# Fitting a minibinder around a phenylalanine loop

A phenylalanine sits in a loop of our target, flanked by isoleucine and methionine in a largely hydrophobic stretch. The target is the chloroplastic peptide methionine sulfoxide reductase B1 from Arabidopsis thaliana, and the binder is a three-helix miniprotein of 67 residues. Every structure and binding effect described here is a computed prediction, and nothing has been measured.

Target sequence: EAEKNEFASLSENEWKKRLTPEQYYITRQKGTERAFTGEYWNSKTPGVYNCVCCDTPLFDSSTKFDSGTGWPSYYQPIGNNVKTKLDLSIIFMPRQEVVCAVCNAHLGHVFDDGPRPTGKRYCLNSAALKLNALEKTRD

Starting binder: QEIPFSPEQKARLARLQDYRRRFRALQRANEPIDEAEMREFLALSREALANLSGEQIFYAIRRYFPQ

Predicted structure:
């Protein structure tokens, strides 16, 4: 039996209080940011990209690659921390939606045209992510 | 007013309707979709799109694939 998590019961109004309007639009209303406008599409900073809604670690920067699309792209998530759902909203152009496994935040879509080793391209919205940059070790 | 489709076009649309119905049922049941069937569905979707006019696409979406 699946254990309840605290995010499953949050109302839309509670999400609006926690998130900026853009973060809410992207993650809770399945929005898409404009190409080449997000914070992370060209970032090369080492670290871990967390879900902006629930802070779950989603992608390690080591899996990030330049796809040329204007959105941050990764070839592999951390563990099982994302799920995919068939997006049938456009029947002749079906896609695989990517969501956070903990809070169901909409992150973006995954495609089969990615690089080795997985062949996958997780094409995500920067507004759905928060980079926790790798910190230098203190002396 | 109906838009004509060839028998071949109708057959592809019917297959897509069947896949959509089955996949939606699996999603409602929180059950996985078989990867091979997913690939077949994606390929069929592209094939159907490539063989329809713009008018046929608009009509098919409204008539055969309502939300």
């Amino acid at each position: 039996e699946a254990e309840k998590n605290e995010f499953a019961s949050l109302s839309e109004n509670e999400w609006k209080k926690r998130l900026t309007p853009e973060q809410y639009y992207i993650t809770r209303q399945k929005g898409t940011e404009r190409a080449f406008t997000g914070e992370y599409w060209n970032s090369k900073t080492p670290g871990v990209y967390n879900c902006v809604c629930c802070d779950t670690p989603l992608f390690d920067s080591s899996t990030k690659f330049d796809s040329g699309t204007g959105w941050p792209s990764y070839y592999q998530p951390i563990g099982n921390n994302v799920k995919t759902k068939l997006d049938l909203s456009i029947i002749f152009m079906p896609r695989q939606e990517v969501v956070c496994a903990v809070c169901n935040a909409h992150l973006g879509h995954v495609f089969d045209d990615g690089p080795r080793p997985t062949g996958k391209r997780y094409c995500l919205n920067s507004a759905a992510l928060k980079l926790n940059a790798l910190e230098k070790t203190r002396d | 007013q109906e838009i004509p489709f060839s028998p071949e076009q109708k057959a592809r649309l019917a297959r897509l309707q069947d896949y959509r119905r089955r996949f939606r049922a699996l999603q409602r049941a929180n059950e996985p979709i078989d990867e091979a069937e997913m690939r077949e569905f994606l390929a069929l979707s592209r094939e159907a799109l490539a063989n329809l006019s713009g008018e046929q696409i608009f009509y098919a979406i409204r008539r055969y694939f309502p939300q």

That phenylalanine is the target's Phe92, and all three helices of the starting binder touch it. Helices 1 and 2 also reach the target's Leu86 on a nearby strand. Below, residues numbered up to 67 belong to the binder and higher numbers to the target. Each round edits the running best, and only a superior design replaces it.

## Round 1

What do Phe23→Met and Gln27→Leu do in helix 1?

Result: The design is about level with the start by the score, so neither edit is kept. Met23 rests against the target's Leu86 as the ring did. Leu27 trades a hydrogen bond to the Leu86 backbone for nonpolar contact with Leu86 and Leu88, perhaps an even exchange.

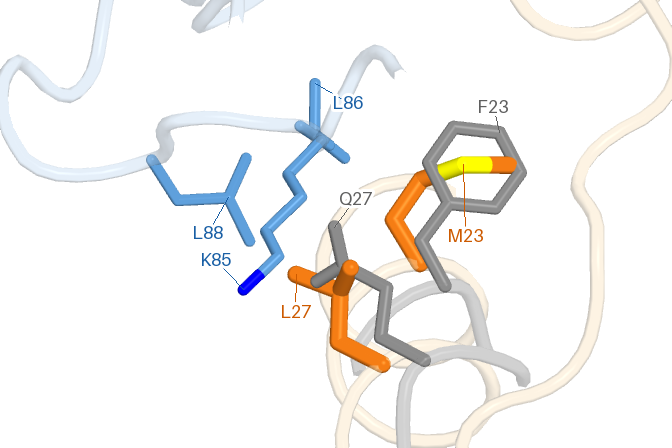
Gln27→Leu and Phe23→Met, with old side chains gray, new ones orange, and the target's Lys85, Leu86 and Leu88 blue. In every panel, a dashed line is a polar contact in that particular model; a bond that most other predictions lack is treated as absent in the text.

## Round 2

How does the binder fare with Leu16→Tyr in helix 1 and Met38→Pro in helix 2?

Result: It is inferior by the score. Leu16 touched the target's Phe92, and Met38 lay against Leu86 and Gln96, but the variant cannot be placed reliably. Proline may disturb the helix, or tyrosine may crowd Phe92.

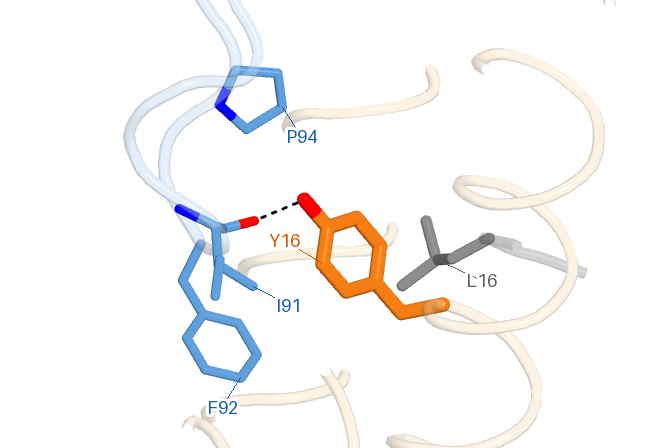
Leu16→Tyr beside the target's Ile91, Phe92 and Pro94.

## Round 3

What about Met38→Asp in helix 2 with Ala60→Trp in helix 3?

Result: By the score, this pair is inferior to the start. Its binding geometry is uncertain. Ala60 sat against the target's Phe92, where tryptophan may not fit, and aspartate replaces methionine's packing surface with a short, charged group.

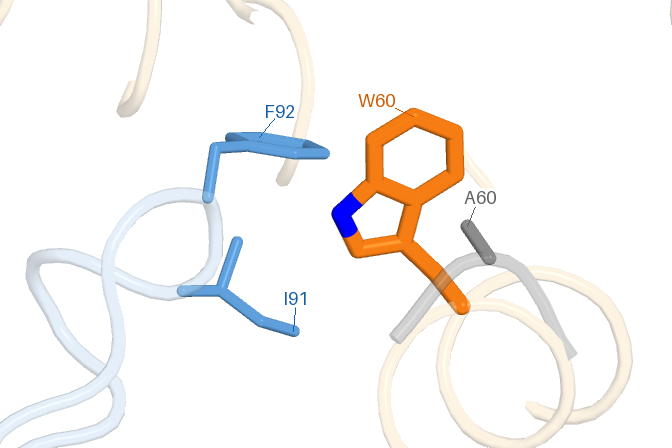
Ala60→Trp near the target's Ile91 and Phe92, with the old binder overlaid on the new pose.

## Round 4

What happens with Arg20→Phe in helix 1 and Leu42→Phe in helix 2?

Result: The design is superior by the score and becomes the running best. Phe20 keeps arginine's contact with the target's Ile91 and adds Leu88. Where Leu42 reached only Pro94, Phe42 also meets Leu86 and Arg95. The broad rings plausibly cover this mostly nonpolar surface better, though neither edit can be credited alone.

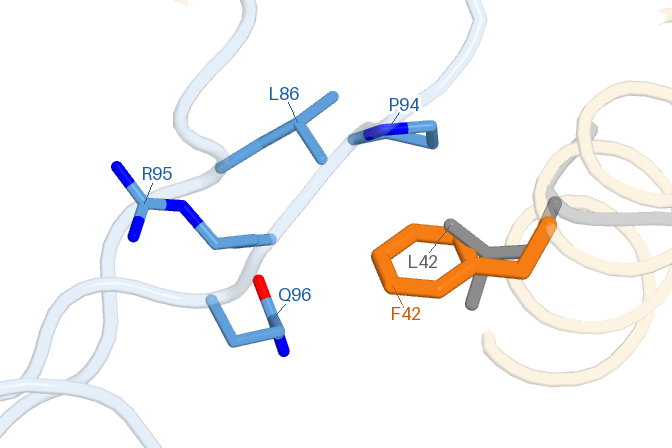
Leu42→Phe among the target's Leu86, Pro94, Arg95 and Gln96.

## Round 5

What follows from Leu52→Met, in the loop before helix 3, and Ile61→Gln within that helix?

Result: The score is essentially unchanged, and the running best stays. Met52 preserves contact with the target's Phe92. Gln61 leaves that ring but still touches Ile91, and its amide hydrogen-bonds to the backbone of Ser89 and Ile91, which isoleucine's side chain cannot do.

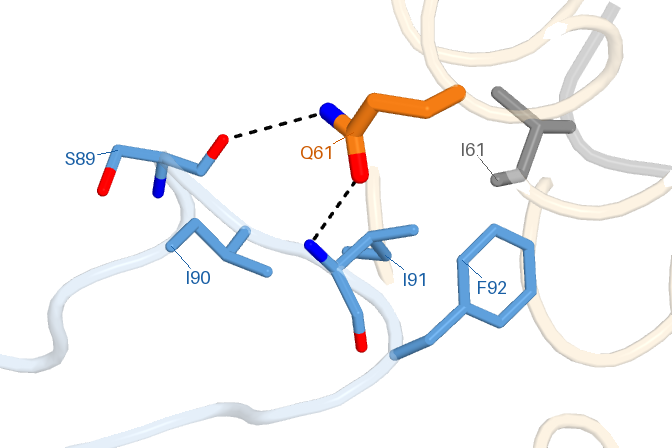
Ile61→Gln alongside the target's Ser89, Ile90, Ile91 and Phe92.

## Round 6

How do Gln27→Asn in helix 1 and Ser45→Ala in helix 2 compare?

Result: They roughly tie with the running best by the score and are set aside. The shorter amide still bonds to the target's Leu86 backbone, and Ala45 touches Phe92 and Pro94 as serine did. Both seem able to do much the same job.

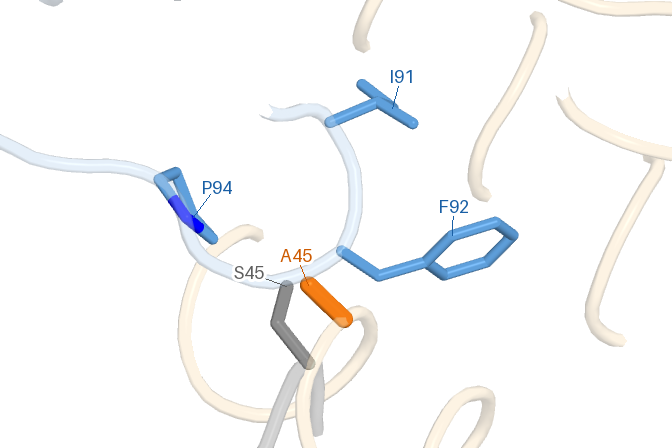
Ser45→Ala next to the target's Ile91, Phe92 and Pro94.

## Round 7

What does Arg24→Lys do on its own in helix 1?

Result: It makes no clear difference to the score and is not kept. Both residues are long and positively charged, and both lean on the target's Leu88, probably through their hydrocarbon stems.

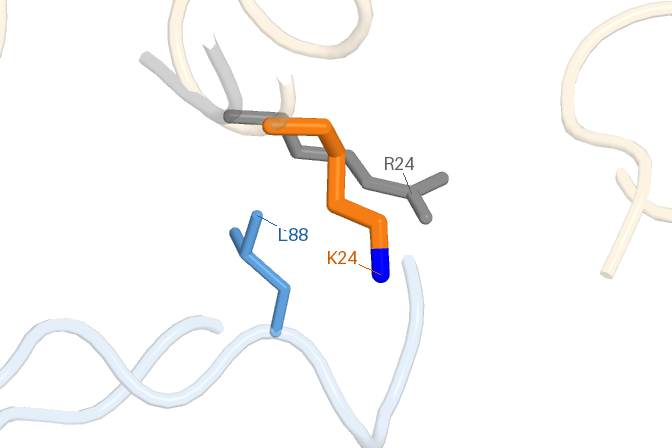
Arg24→Lys beside the target's Leu88.

## Round 8

What comes of Leu49→Tyr in helix 2 and Leu52→Val in the following loop?

Result: This design is far inferior by the score. Both leucines lay against the target's Phe92, with Leu49 also reaching Met93, and no dependable pose emerges without them. A bulky ring and a shorter, branched side chain may together distort the pocket around Phe92.

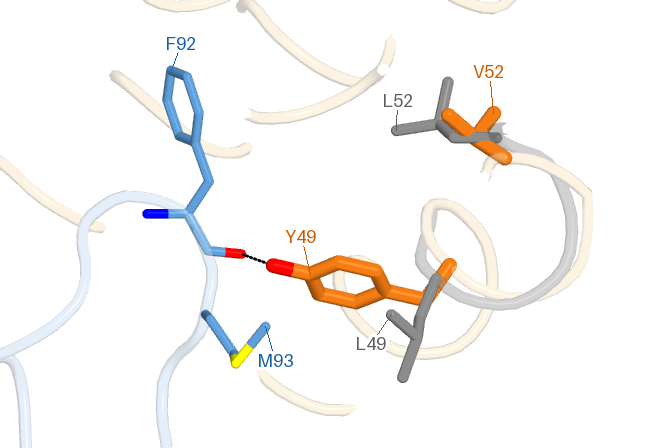
Leu49→Tyr and Leu52→Val near the target's Phe92 and Met93, with the old binder overlaid on the new pose.

## Round 9

How does Gln27→Ile in helix 1 fare alongside the loop edit Leu52→Tyr?

Result: The score rates the pair inferior. Ile27 touches the target's Leu86 and Leu88 but gives up the backbone hydrogen bond, while Tyr52 loses leucine's steady contact with Phe92. Round 1 tolerates a nonpolar residue at 27, so tyrosine is the likelier cause.

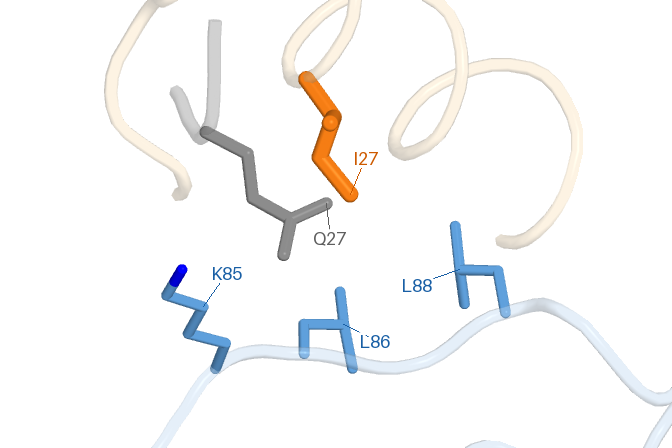
Gln27→Ile with the target's Lys85, Leu86 and Leu88.

## Round 10

What if Phe20→Arg in helix 1 accompanies Ser45→Asp in helix 2?

Result: By the score, the variant is far inferior. Arg20 holds the target's Leu88 but loses Ile91. Asp45 gains a hydrogen bond to the Phe92 backbone, yet the binder's Leu13 and Leu16 come away from that residue. Burying a charge against Phe92 and Pro94 is probably costly, and removing the ring at 20 may add to the penalty.

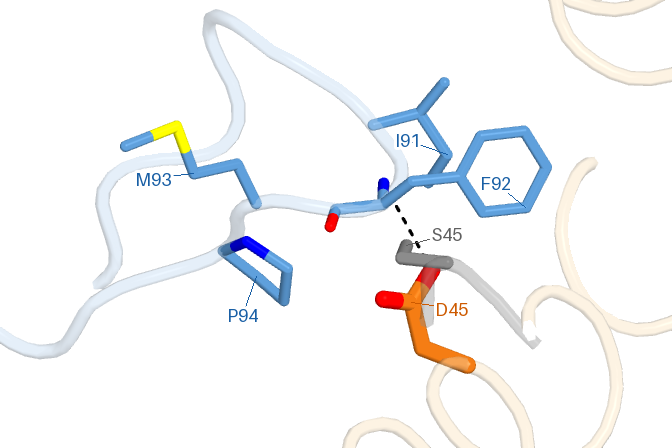
Ser45→Asp among the target's Ile91, Phe92, Met93 and Pro94.

## Round 11

Where do Phe42→Trp in helix 2 and Ala60→Ser in helix 3 lead?

Result: The design is inferior by the score, and by a wide margin. Its placement is too uncertain to read contacts from. Tryptophan may be too large for Phe42's place against the target's Leu86, Pro94 and Arg95, or serine too polar for alanine's place beside Phe92.

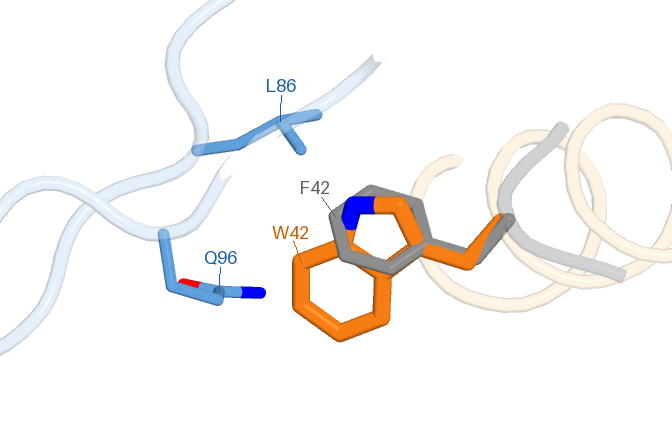
Phe42→Trp near the target's Leu86 and Gln96, with the old binder overlaid on the new pose.

## Round 12

What is the effect of Ala50→Lys in helix 2 with Leu52→Phe in the loop?

Result: The pair is inferior by the score. Neither residue at 50 has lasting contact with the target. Phe52 only grazes the target's Phe92, which also loses the binder's Leu13. Taken with round 9, this suggests that rings fit poorly at 52.

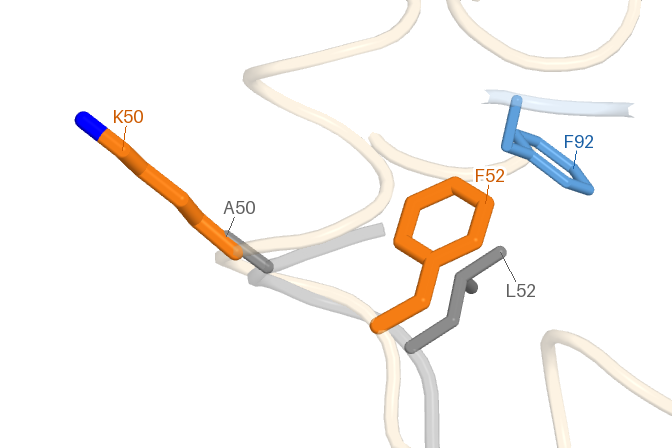
Leu52→Phe and Ala50→Lys with the target's Phe92.

## Round 13

How do Ala36→Arg and Ser45→Ala, both in helix 2, play out?

Result: Together they are inferior by the score. Position 36 stays off the interface, and Ala45 keeps serine's contacts with the target's Phe92 and Pro94. Elsewhere, Ala60 parts from Phe92 and Ile61 from Ile91. Since round 6 tolerates Ala45, the contacts offer no clear explanation.

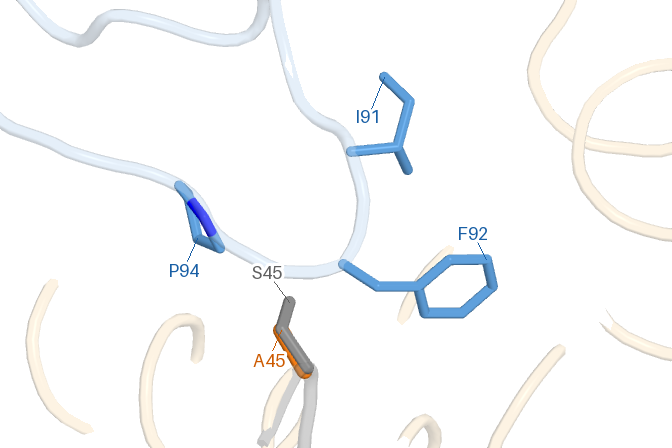
Ser45→Ala beside the target's Ile91, Phe92 and Pro94.

## Round 14

What do Phe42→Leu and Ser45→Trp do in helix 2?

Result: They leave the design far inferior by the score. No trustworthy pose is found. Leucine reverses part of round 4, and tryptophan probably needs much more room than serine had against the target's Phe92 and Pro94.

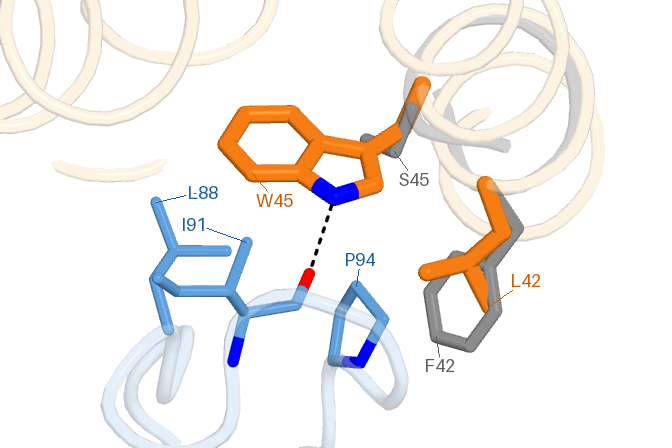
Ser45→Trp and Phe42→Leu near the target's Leu88, Ile91 and Pro94, with the old binder overlaid on the new pose.

## Round 15

What if helix 2 takes both Ser45→Ala and Leu49→Ala?

Result: The score holds about steady, and neither edit is carried forward. Ala45 keeps serine's packing, while Ala49 still touches the target's Phe92 but no longer reaches Met93. Leucine's extra reach appears dispensable.

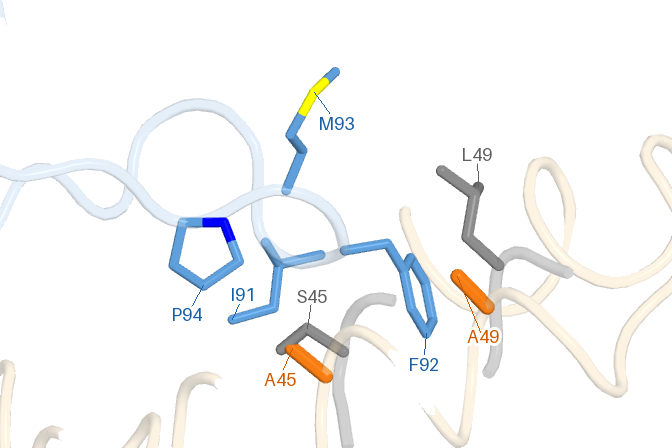
Ser45→Ala and Leu49→Ala with the target's Ile91, Phe92, Met93 and Pro94.

## Round 16

How does Met38→Arg fare alone in helix 2?

Result: Superior by the score, it becomes the new running best. Methionine simply rested on the target's Gln96. Arginine keeps that contact, hydrogen-bonds to Gln96 and forms a salt bridge with Asp112. These gains presumably outweigh its closeness to the positive Lys120, which now pairs with the binder's Glu35.

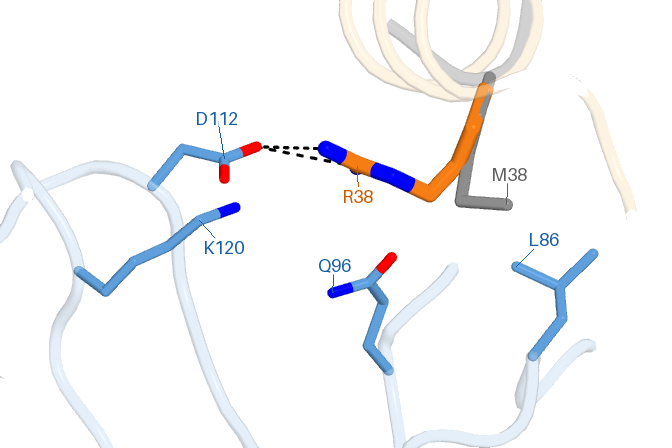
Met38→Arg among the target's Leu86, Gln96, Asp112 and Lys120.

## Round 17

What happens when Leu49→Ala in helix 2 is paired with Ile61→Gln in helix 3?

Result: The combination is superior by the score, and both edits join the running best. Ala49 keeps the target's Phe92 and releases Met93. Gln61 stays against Phe92 and hydrogen-bonds to the backbone of Ser89 and Ile91. The binder's Ser45 and Gln67 also gain backbone bonds, to Ile91 and Leu88 respectively, although Arg38 loses its bond to Gln96.

Satisfying the loop's polar backbone may explain the gain. Yet each edit appears in an earlier tie (rounds 5 and 15), so the benefit seems to depend on context.

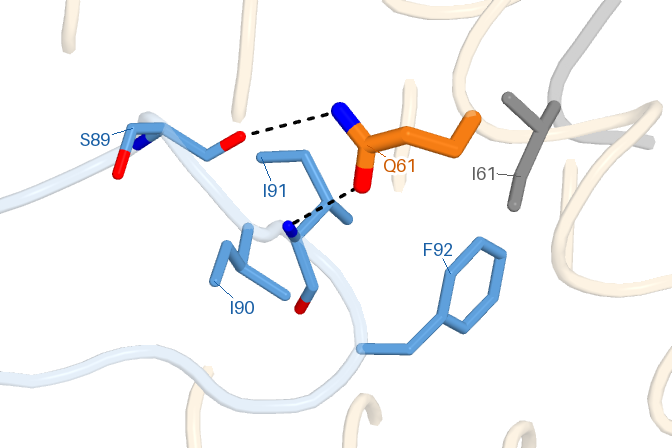
Ile61→Gln beside the target's Ser89, Ile90, Ile91 and Phe92.

## Round 18

What does Ala60→Tyr do by itself in helix 3?

Result: It is inferior to the running best by the score. Tyrosine touches the target's Phe92 as alanine did, but the binder's Ala48 and Phe65 lose contact with that ring. The larger side chain probably pushes the pocket open.

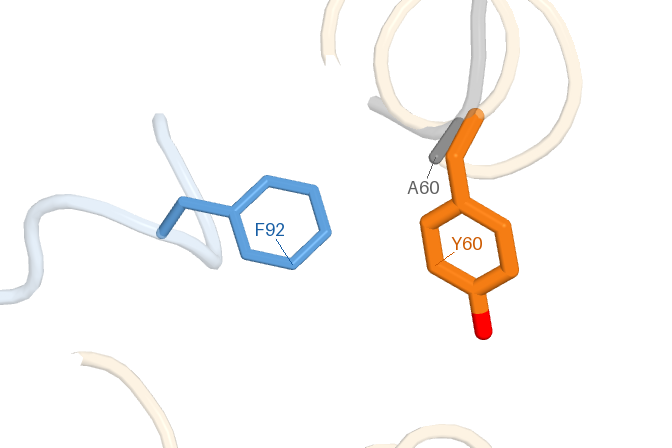
Ala60→Tyr next to the target's Phe92.

## Round 19

How about Arg28→Glu in helix 1 with Ile57→Lys in helix 3?

Result: The design is comparable by the score, so the running best stands. Position 28 has no persistent target contact either way. Lys57 still meets the target's Phe92, its hydrocarbon stem perhaps standing in for isoleucine.

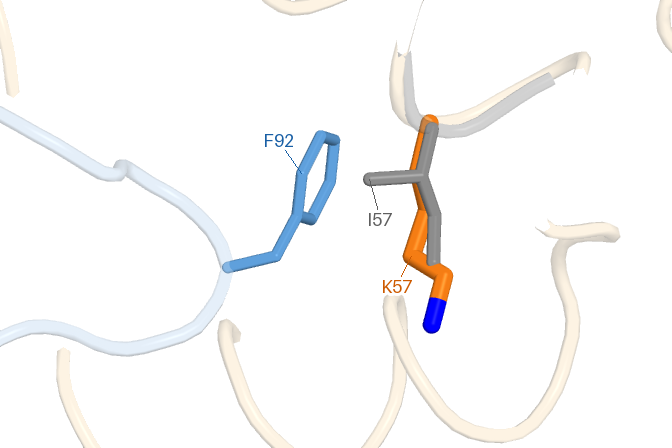
Ile57→Lys beside the target's Phe92.

## The best design

The overall best comes from round 17 and carries Arg20→Phe, Met38→Arg, Leu42→Phe, Leu49→Ala and Ile61→Gln. It is far superior to the start by the score, and its interface is predicted with moderate confidence.

Final binder: QEIPFSPEQKARLARLQDYFRRFRALQRANEPIDEAERREFFALSREAAANLSGEQIFYAQRRYFPQ

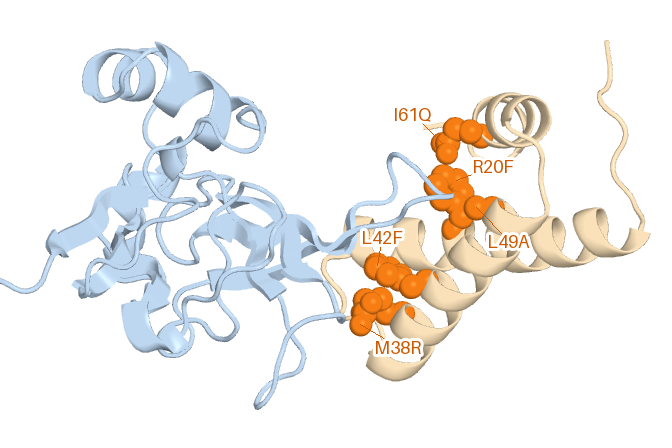
The final complex, with the target pale blue, the binder pale orange and the side chains that differ from the start as orange spheres.

## What this target wants

The predictions favor a snug, mostly nonpolar pocket for the target's Phe92, lined by binder positions 13, 16, 48, 49, 52, 57, 60, 61 and 65. They prefer alanine at 60, accept alanine or leucine at 49, and lean toward leucine or methionine at 52. Beside the pocket, they favor phenylalanines at 20 and 42 as a pair, covering the target's Leu86, Leu88, Ile91 and Pro94.

Polar groups are favored where they find partners: arginine at 38 by the target's Asp112 and Gln96, and glutamine at 61, in company with Ala49, along the loop backbone. Position 45 looks best kept small and uncharged.

The clearest thing to avoid is bulk at 60, where tyrosine alone weakens predicted binding. Rings at 45, 49 or 52, aspartate at 38 or 45, proline at 38, tryptophan at 42 and serine at 60 also appear in inferior designs, though always with another edit that may share the blame.